# Designing a nanobody against a YdhG-like protein

The target is a YdhG-like domain-containing protein from Anaerolineae.

Target sequence: MTDYAVSENEQVQQFLDDLMATDIDKYEIVQQARHIMLACHPQADETIKYGGILFALDEDFGGLFVSKHHVKFDFTQGYKLDDPENLLEGSGEFRRHLKFKSEADVTEKQLRFFIEQAES

Starting nanobody (both chains are numbered sequentially): QVQLVETGGGLVQAGGSLRLSCAASGNFSSLGVMGWFRQAPGKQRELVAAIDLFGDRLYADSVKGRFTISRDNTKGSVYLQMNSLKPEDTAVYYCAAADDFDLDYDYEYWGRGTQVTVSS

The two are predicted to dock like this:
Amino acid sequence: MTDYAVSENEQVQQFLDDLMATDIDKYEIVQQARHIMLACHPQADETIKYGGILFALDEDFGGLFVSKHHVKFDFTQGYKLDDPENLLEGSGEFRRHLKFKSEADVTEKQLRFFIEQAES
Amino acid sequence: QVQLVETGGGLVQAGGSLRLSCAASGNFSSLGVMGWFRQAPGKQRELVAAIDLFGDRLYADSVKGRFTISRDNTKGSVYLQMNSLKPEDTAVYYCAAADDFDLDYDYEYWGRGTQVTVSS
């Protein structure tokens, strides 16, 4: 079932449509993660940048990026996020991410918990 | 295909400085991360510094405060400014890159390396 919201950004919707046509498994992961982001922050602005979907609230919050091996939700200032179970990955100064290889990973790595920490 | 070419290696006295440059050619617009590795004789190759498309950086502890990485995304170039060089910095320095944004991820593209020799 594809009950996912249509993006108001035409380039985002084209990216999603193209992904659905070329890699259905990663499409489902992206749409599940995107669904959580938009459910938590319905006012989030979606754009395409650096080959992925970038989300902004007042500032850039993070984004969804697709690679050969996984889907990644990246947090622009992930170093500030409360991470009591040490689920976030990344060794850079600011950015942290979660890697998803399946739809189950979106829930198991607690994406909603981190998205909810953003201020709108 | 992406090709990486290093320049700037050479012989320098301890306490001196060198600037390494790496130019990508081919389809480099998708490179999410670029970095520098080094390998001394008889040792394993180690990460020296890396930088992603957003400018987030990672340094090996042994070079923090002495080395600075930067990149020019429009040229597909990455640079390593090496100050306060020590004999233990002697190694072949390799430019590396990947499509992913993970600074720790397995790097896909590699240069041929440039020798840096620091004399005491």
């Amino acid at each position: 079932m594809t009950d996912y919201a249509v993006s108001e950004n035409e380039q985002v919707q084209q990216f999603l449509d193209d992904l659905m046509a070329t890699d259905i498994d990663k499409y489902e992961i992206v749409q599940q993660a995107r669904h959580i982001m938009l459910a938590c922050h319905p006012q989030a602005d979606e754009t395409i940048k650096y080959g992925g979907i970038l989300f902004a609230l007042d500032e850039d919050f993070g984004g969804l990026f697709v690679s050969k091996h996984h889907v990644k939700f990246d947090f622009t200032q992930g170093y500030k996020l409360d991470d009591p179970e040490n689920l976030l990955e990344g060794s850079g100064e600011f950015r942290r991410h979660l890697k998803f290889k399946s739809e189950a990973d979106v829930t198991e790595k607690q994406l909603r918990f981190f998205i909810e920490q953003a201020e709108s | 295909q992406v090709q990486l070419v290093e320049t700037g290696g050479g012989l320098v006295q301890a306490g001196g400085s060198l600037r390494l440059s790496c130019a990508a050619s081919g389809n480099f617009s998708s490179l999410g991360v670029m970095g520098w590795f080094r390998q001394a004789p008889g040792k394993q190759r180690e990460l020296v510094a890396a930088i992603d498309l957003f400018g987030d950086r990672l340094y090996a502890d042994s070079v923090k405060g002495r080395f600075t990485i930067s990149r020019d995304n429009t040229k597909g170039s990455v640079y390593l400014q090496m100050n306060s060089l020590k004999p233990e910095d002697t190694a072949v320095y390799y430019c590396a890159a990947a499509d992913d944004f993970d600074l720790d991820y397995d790097y896909e593209y590699w240069g041929r390396g440039t020798q840096v020799t620091v004399s005491s």

Every structure and binding effect described here is a computed prediction, not a measurement.

Design 1. Could Asp100→Leu and Phe101→Leu, both in the binder's CDR3 loop, cost it some of its grip? Result: Yes, the predicted grip loosens. Originally, Asp100 forms a salt bridge with target Lys72 and a hydrogen bond to His70, while Phe101 rests against target Tyr50, Phe65 and Lys72. The leucines remove a charge and a ring, and the variant cannot be placed reliably on the target.

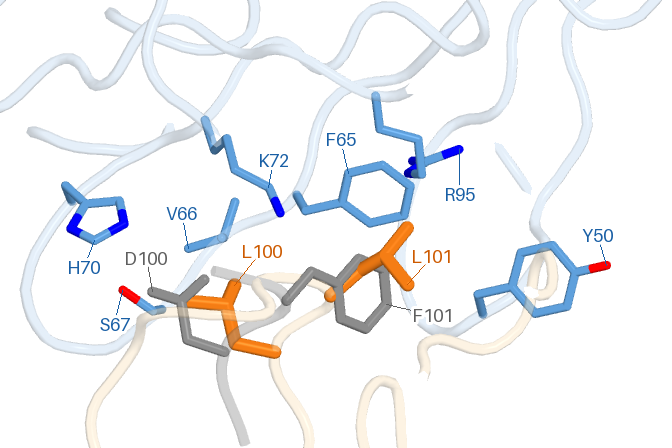
Phe101→Leu and Asp100→Leu near target Tyr50, Phe65, His70 and Lys72, with old side chains gray, new ones orange and target residues blue. Each close-up shows one of several predicted models, with close polar atoms joined by dashes; the text follows the consensus of the predictions, so the two can differ.

Design 2. Could you tell me whether Asp52→Tyr in CDR2, together with Asp100→Leu, improves affinity? Result: No, predicted affinity drops sharply. Asp52 only grazes target Arg95, but leucine at 100 again cannot pair with target Lys72. The binding position is uncertain, so the tyrosine's part is unknown.

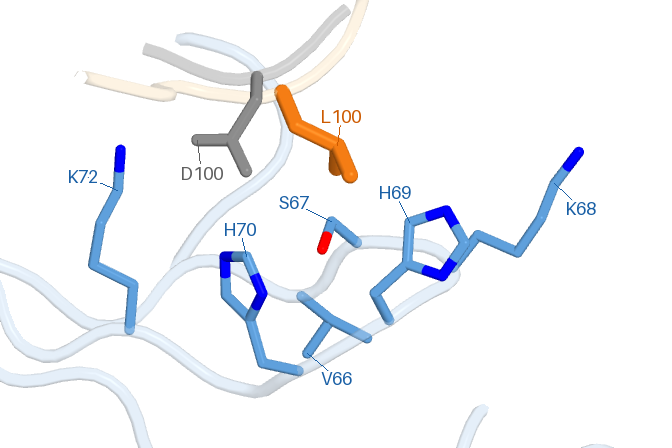
Asp100→Leu, overlaid on the earlier design's pose, near target His70 and Lys72.

Design 3. How would you rate Asp56→Trp, Arg57→His and Phe101→Asp for affinity: positive, negative or null? Result: Strongly negative, by prediction. Asp56 in CDR2 nestles against the target loop from Gly92 to Arg95, hydrogen-bonding to the backbone of Glu93, Phe94 and Arg95. Binder Arg57 adds a backbone-to-backbone bond with Glu93. Tryptophan is unlikely to imitate a small carboxylate, but Phe101's ring is gone too, and no dependable pose emerges to separate the effects.

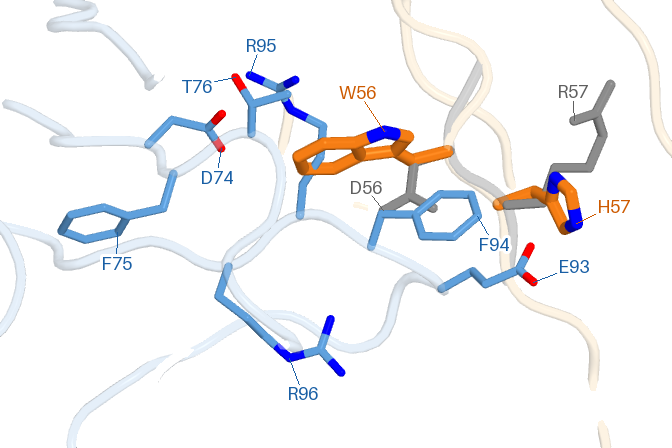
Asp56→Trp and Arg57→His, overlaid on the earlier design's pose, near target Glu93, Phe94 and Arg95.

Design 4. Any binding penalty from Asp56→Glu and Leu103→Phe? Result: Yes, a predicted penalty. Glu56 keeps the aspartate's hydrogen bonds, and Phe103 in CDR3 settles on target Gly92, which leucine only brushes. However, binder Arg57 loses its backbone bond to target Glu93. The longer acid may push the two loops slightly apart.

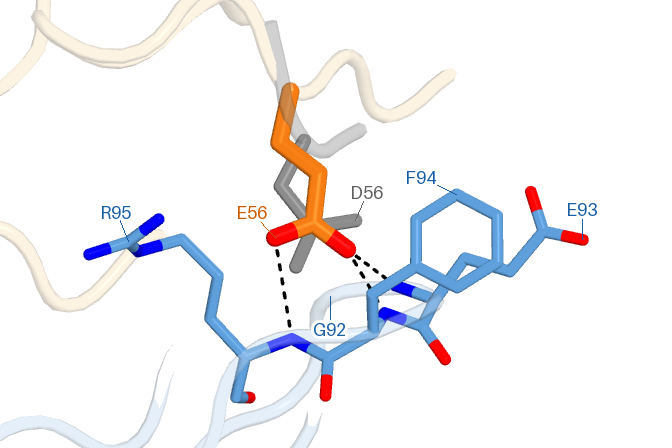
Asp56→Glu beside target Gly92, Glu93, Phe94 and Arg95.

Design 5. Would you expect Arg57→Tyr to destabilise the complex? Result: No, the complex is predicted to be more stable. Tyrosine keeps the backbone bond to target Glu93 and also lies against that residue. Its flat ring probably covers the loop better than flexible arginine does. This becomes the best design so far, and Tyr57 carries forward.

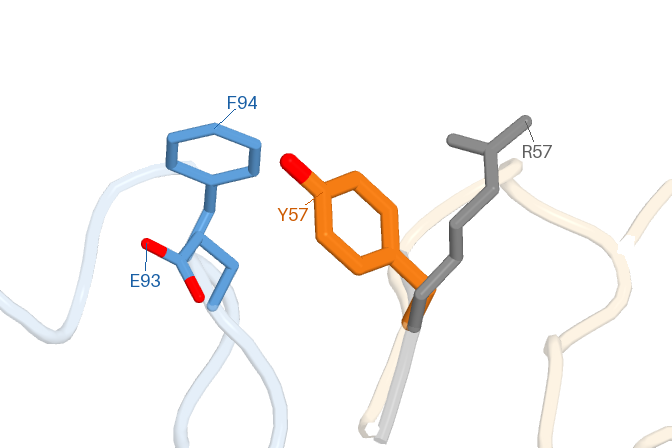
Arg57→Tyr beside target Glu93 and Phe94.

Design 6. Could Leu58→Lys and Leu103→Phe cost the binder some grip? Result: No, the modelled grip tightens. Lys58 in CDR2 touches target Ser91 as leucine did and adds a hydrogen bond to it. Phe103 again covers target Gly92, whose lack of a side chain leaves room for a ring. Either may help, and both stay in the new best design so far. That points to Glu56 as the likelier liability in design 4.

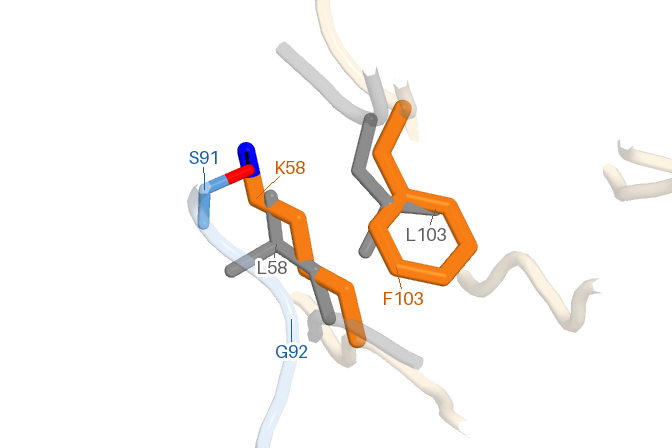
Leu58→Lys and Leu103→Phe beside target Ser91 and Gly92.

Design 7. Can you tell whether Asp52→Leu, Phe54→Leu and Asp100→Ser improve affinity? Result: No, computed affinity falls steeply. Position 52 still only skims target Arg95. Leu54 in CDR2 keeps the phenylalanine's contacts with target Tyr50, Phe65 and Arg95 but no longer reaches the target's own Leu54. Ser100 gives up the Lys72 salt bridge and finds no lasting partner. Lost charge and thinner packing may both matter.

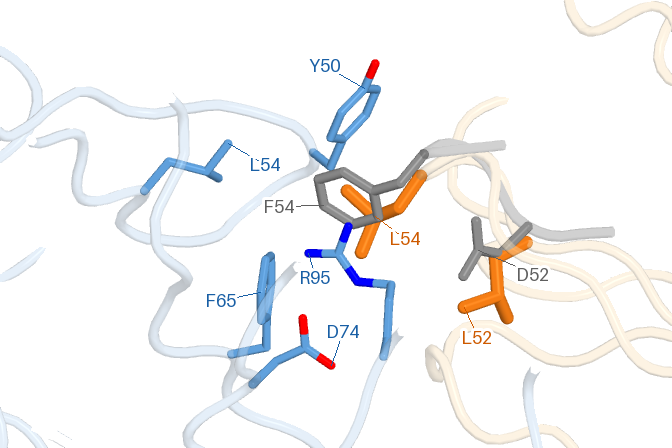
Phe54→Leu and Asp52→Leu near target Tyr50, Leu54, Phe65 and Arg95.

Design 8. Are Phe54→Tyr and Asp100→Gly positive, negative or null for affinity? Result: Very negative, in the model. Tyr54 loses contact with target Phe65, and Gly100 has no side chain to pair with target Lys72. Binder Asp52 gains a salt bridge to target Arg95, and binder Phe101 a backbone hydrogen bond to it, but these apparently fail to compensate.

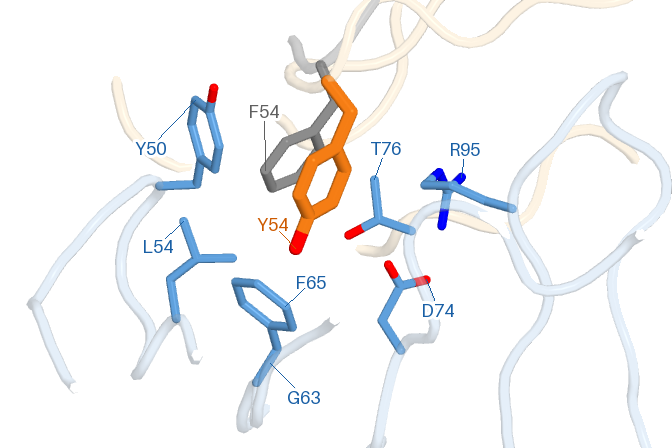
Phe54→Tyr among target Tyr50, Leu54, Phe65 and Arg95.

Design 9. Any binding penalty from Asp100→Phe and Tyr105→Lys? Result: Yes, a large one is predicted. Phe100 makes no persistent contact in place of the salt bridge to target Lys72. Tyr105 in CDR3 only brushes target Lys99, and lysine there brings two positive charges together. Both swaps plausibly clash with this basic patch. Binder Tyr57 also loses a contact it had with target Phe94.

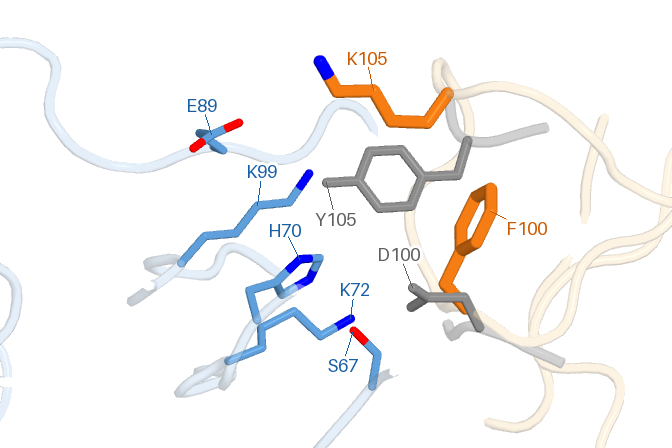
Asp100→Phe and Tyr105→Lys near target His70, Lys72 and Lys99.

Design 10. Would you expect Leu53→Val, Tyr105→Glu and Asp106→Pro to destabilise the complex? Result: No, the modelled complex is stabilised. Glu105 turns a glancing contact with target Lys99 into a salt bridge. Val53 in CDR2 stays against target Tyr50, though without Leu53's backbone hydrogen bond, and binder Phe54 lets go of target Leu54. Neither residue at 106 holds the target. The new charge pair is the likeliest gain, though it is not tested alone. All three swaps carry forward in the best design so far.

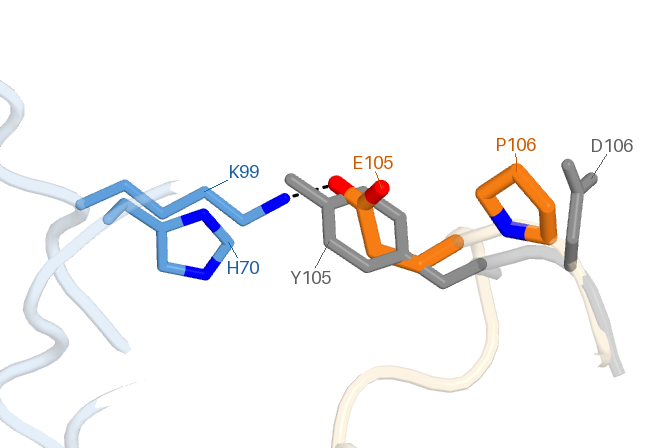
Tyr105→Glu and Asp106→Pro near target His70 and Lys99.

Design 11. Could Phe54→Tyr on its own cost the binder some grip? Result: Yes, the predicted grip weakens. Tyrosine keeps the contacts with target Tyr50, Phe65 and Arg95 and even adds target Leu54, but binder Phe101 slips off target Lys72. The hydroxyl gains no hydrogen bond to the target and may sit poorly in this largely hydrophobic patch.

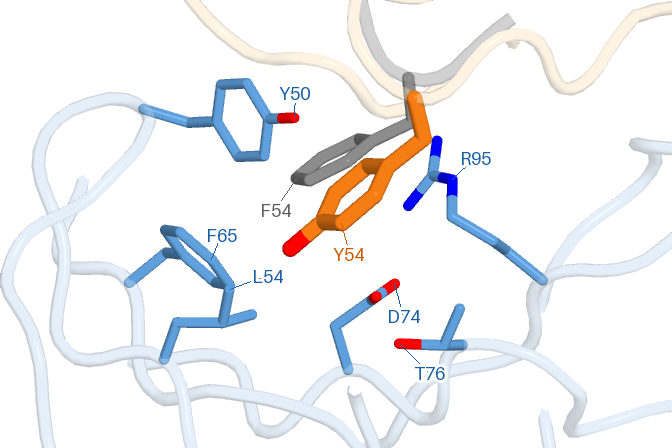
Phe54→Tyr near target Tyr50, Leu54, Phe65 and Arg95.

Design 12. Would you tell me whether Asp56→Ser, Tyr57→Arg and Phe103→Met improve affinity? Result: No, predicted affinity drops a long way. Ser56 loses the hydrogen bonds to the target loop's backbone, Arg57 no longer holds target Glu93 or Phe94, and Met103 scarcely reaches target Gly92. Releasing so much of one loop probably outweighs a new salt bridge between binder Glu108 and target Lys68.

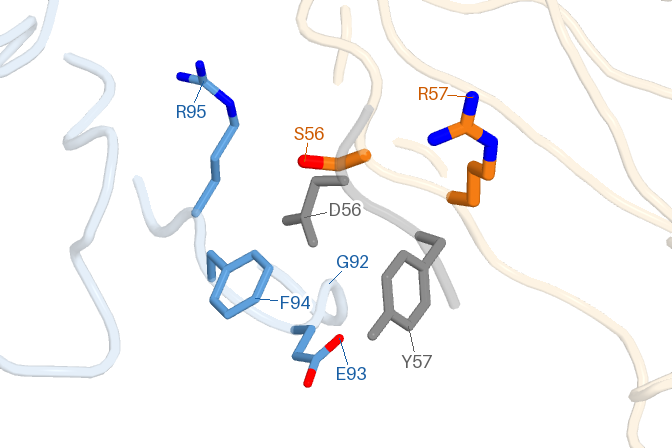
Asp56→Ser and Tyr57→Arg beside target Gly92, Glu93, Phe94 and Arg95.

Design 13. How do Tyr57→Asp and Phe101→Lys rate for affinity? Result: Heavily negative, as computed. Asp57 keeps the backbone bond but loses the ring's contacts, and both it and binder Asp56 now lie close to the like-charged target Glu93. Lys101 touches target Tyr50 and Phe65 and makes hydrogen bonds involving backbone atoms, yet binder Asp100 loses its salt bridge to target Lys72. Charge mismatches at both sites could explain the drop.

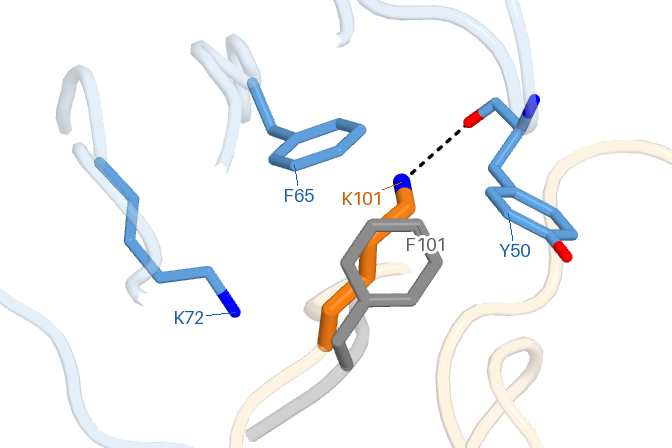
Phe101→Lys near target Tyr50, Phe65 and Lys72.

Design 14. Any binding penalty from Phe54→Pro, Tyr57→Arg and Phe101→Asn? Result: Yes, the model predicts one. Three rings go, and neither Pro54 nor Asn101 reaches target Phe65. Arg57 and Asn101 are left with backbone bonds to target Glu93 and Lys72, respectively. Binder Asp100 loses its salt bridge, and Asp56 sits near Glu93's charge. Backbone bonds seem unable to make up for these losses.

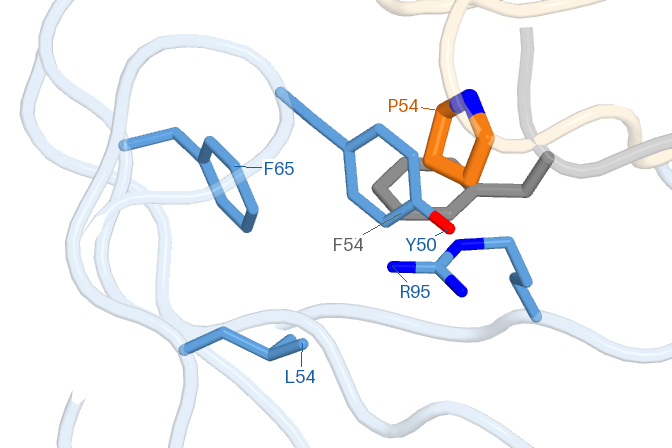
Phe54→Pro near target Tyr50, Phe65 and Arg95.

Design 15. Would you expect Phe101→Leu, Asp102→Asn and Asp104→Leu to destabilise the complex? Result: Yes, it is predicted to be much less stable. Asn102 drops the aspartate's salt bridge to target Lys99 and hydrogen bond to His97, and Leu104 drops the bond to target Ser91. Leu101 still touches target Phe65, but the binder shifts. Its Asp52 gains a salt bridge to target Arg95, while its Lys58 and Asp100 lose their bonds. The two removed acids may help hold CDR3 in position.

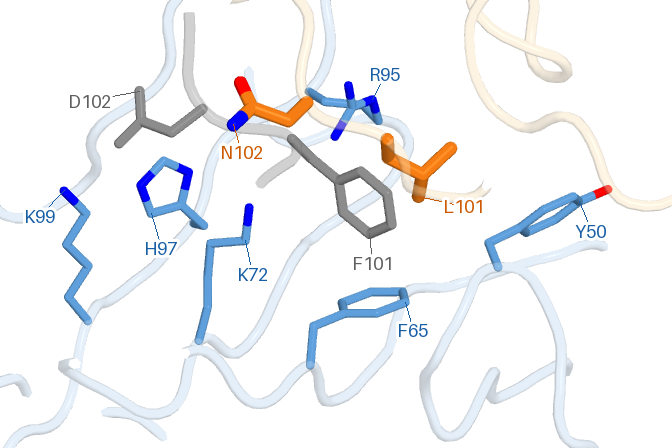
Phe101→Leu and Asp102→Asn near target Phe65, Lys72, His97 and Lys99.

Design 16. Could Asp56→Leu and Asp100→Thr cost the binder some grip? Result: Yes, the computed grip loosens greatly. Leucine's side chain cannot hydrogen-bond to the backbone of target Glu93 to Arg95, and threonine has no charge to offer target Lys72. With both acids gone, the model cannot say reliably where the binder sits.

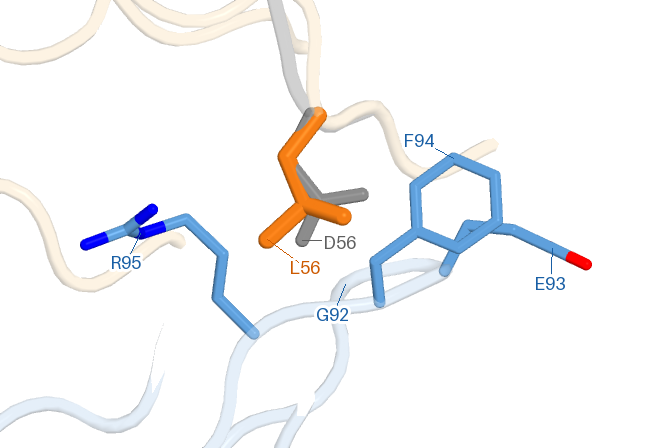
Asp56→Leu, overlaid on the earlier design's pose, beside target Gly92 to Arg95.

Design 17. Can you say whether Phe54→Trp, Phe101→Asp and Glu105→Pro improve affinity? Result: No, predicted affinity is far lower. Trp54 meets the same target residues as phenylalanine. Asp101 gains a salt bridge to target Lys72 but leaves Phe65 and approaches the like-charged Asp74, while Pro105 gives up the bridge to target Lys99. An acid seems poorly placed at 101, though the swaps cannot be separated.

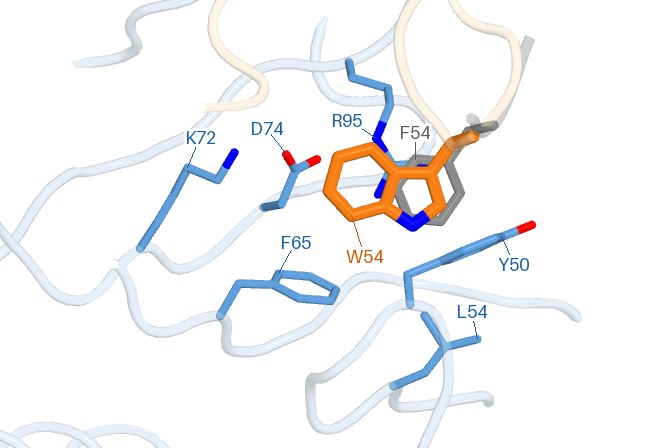
Phe54→Trp near target Tyr50, Phe65 and Arg95.

Design 18. Would you rate Lys58→Gln and Phe101→Leu as positive, negative or null for affinity? Result: Roughly null, by prediction. Gln58 hydrogen-bonds to target Ser91, including its backbone. Leu101 stays against target Phe65 and makes a backbone bond to Lys72. Binder Phe54 regains target Leu54, while binder Asp100 loses its salt bridge. Gains and losses may cancel, so that bridge is not indispensable in every setting. Neither swap is kept.

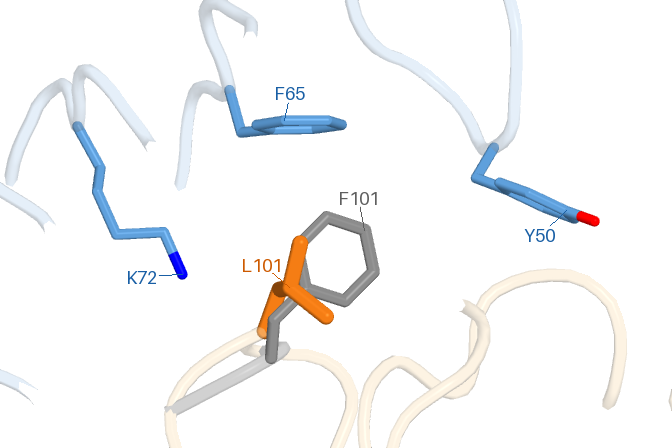
Phe101→Leu near target Tyr50, Phe65 and Lys72.

The best overall is design 10, which has a confidently modelled interface and is predicted to bind far better than the start. It carries Leu53→Val, Arg57→Tyr, Leu58→Lys, Leu103→Phe, Tyr105→Glu and Asp106→Pro.

Final sequence: QVQLVETGGGLVQAGGSLRLSCAASGNFSSLGVMGWFRQAPGKQRELVAAIDVFGDYKYADSVKGRFTISRDNTKGSVYLQMNSLKPEDTAVYYCAAADDFDFDEPYEYWGRGTQVTVSS

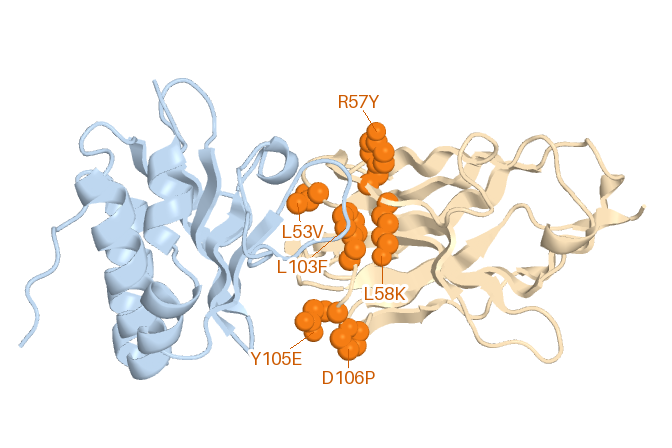
The whole final complex, with the target pale blue, the binder pale orange and side chains that differ from the start as orange spheres.

What does this target want from a binder? Along its loop from Ser91 to Arg95, the predictions favor a short acid, binder Asp56, to meet the backbone, and an aromatic ring, Tyr57, over Glu93 and Phe94. Arg57→Tyr is the only gain shown by a lone swap. They also favor hydrogen-bonding side chains at binder 58 and 104 for target Ser91, and a ring at binder 103 over Gly92.

On the patch around target Tyr50 and Phe65, the predictions favor hydrophobic side chains: binder Val53, Phe54 and Phe101, with leucine at 101 tolerated alongside Gln58. Facing the target's lysines, they favor acids: binder Asp100 for Lys72, and Asp102 and Glu105 for Lys99. Every design that replaces Asp56 or Asp100 fares worse, though each carries other swaps too.

The predictions argue against a hydroxyl on the ring at binder 54. Less firmly, because these swaps come in combinations, they argue against a charge at 101, an acid at 57 beside target Glu93, a positive charge at 105, and stripping the acids from CDR3.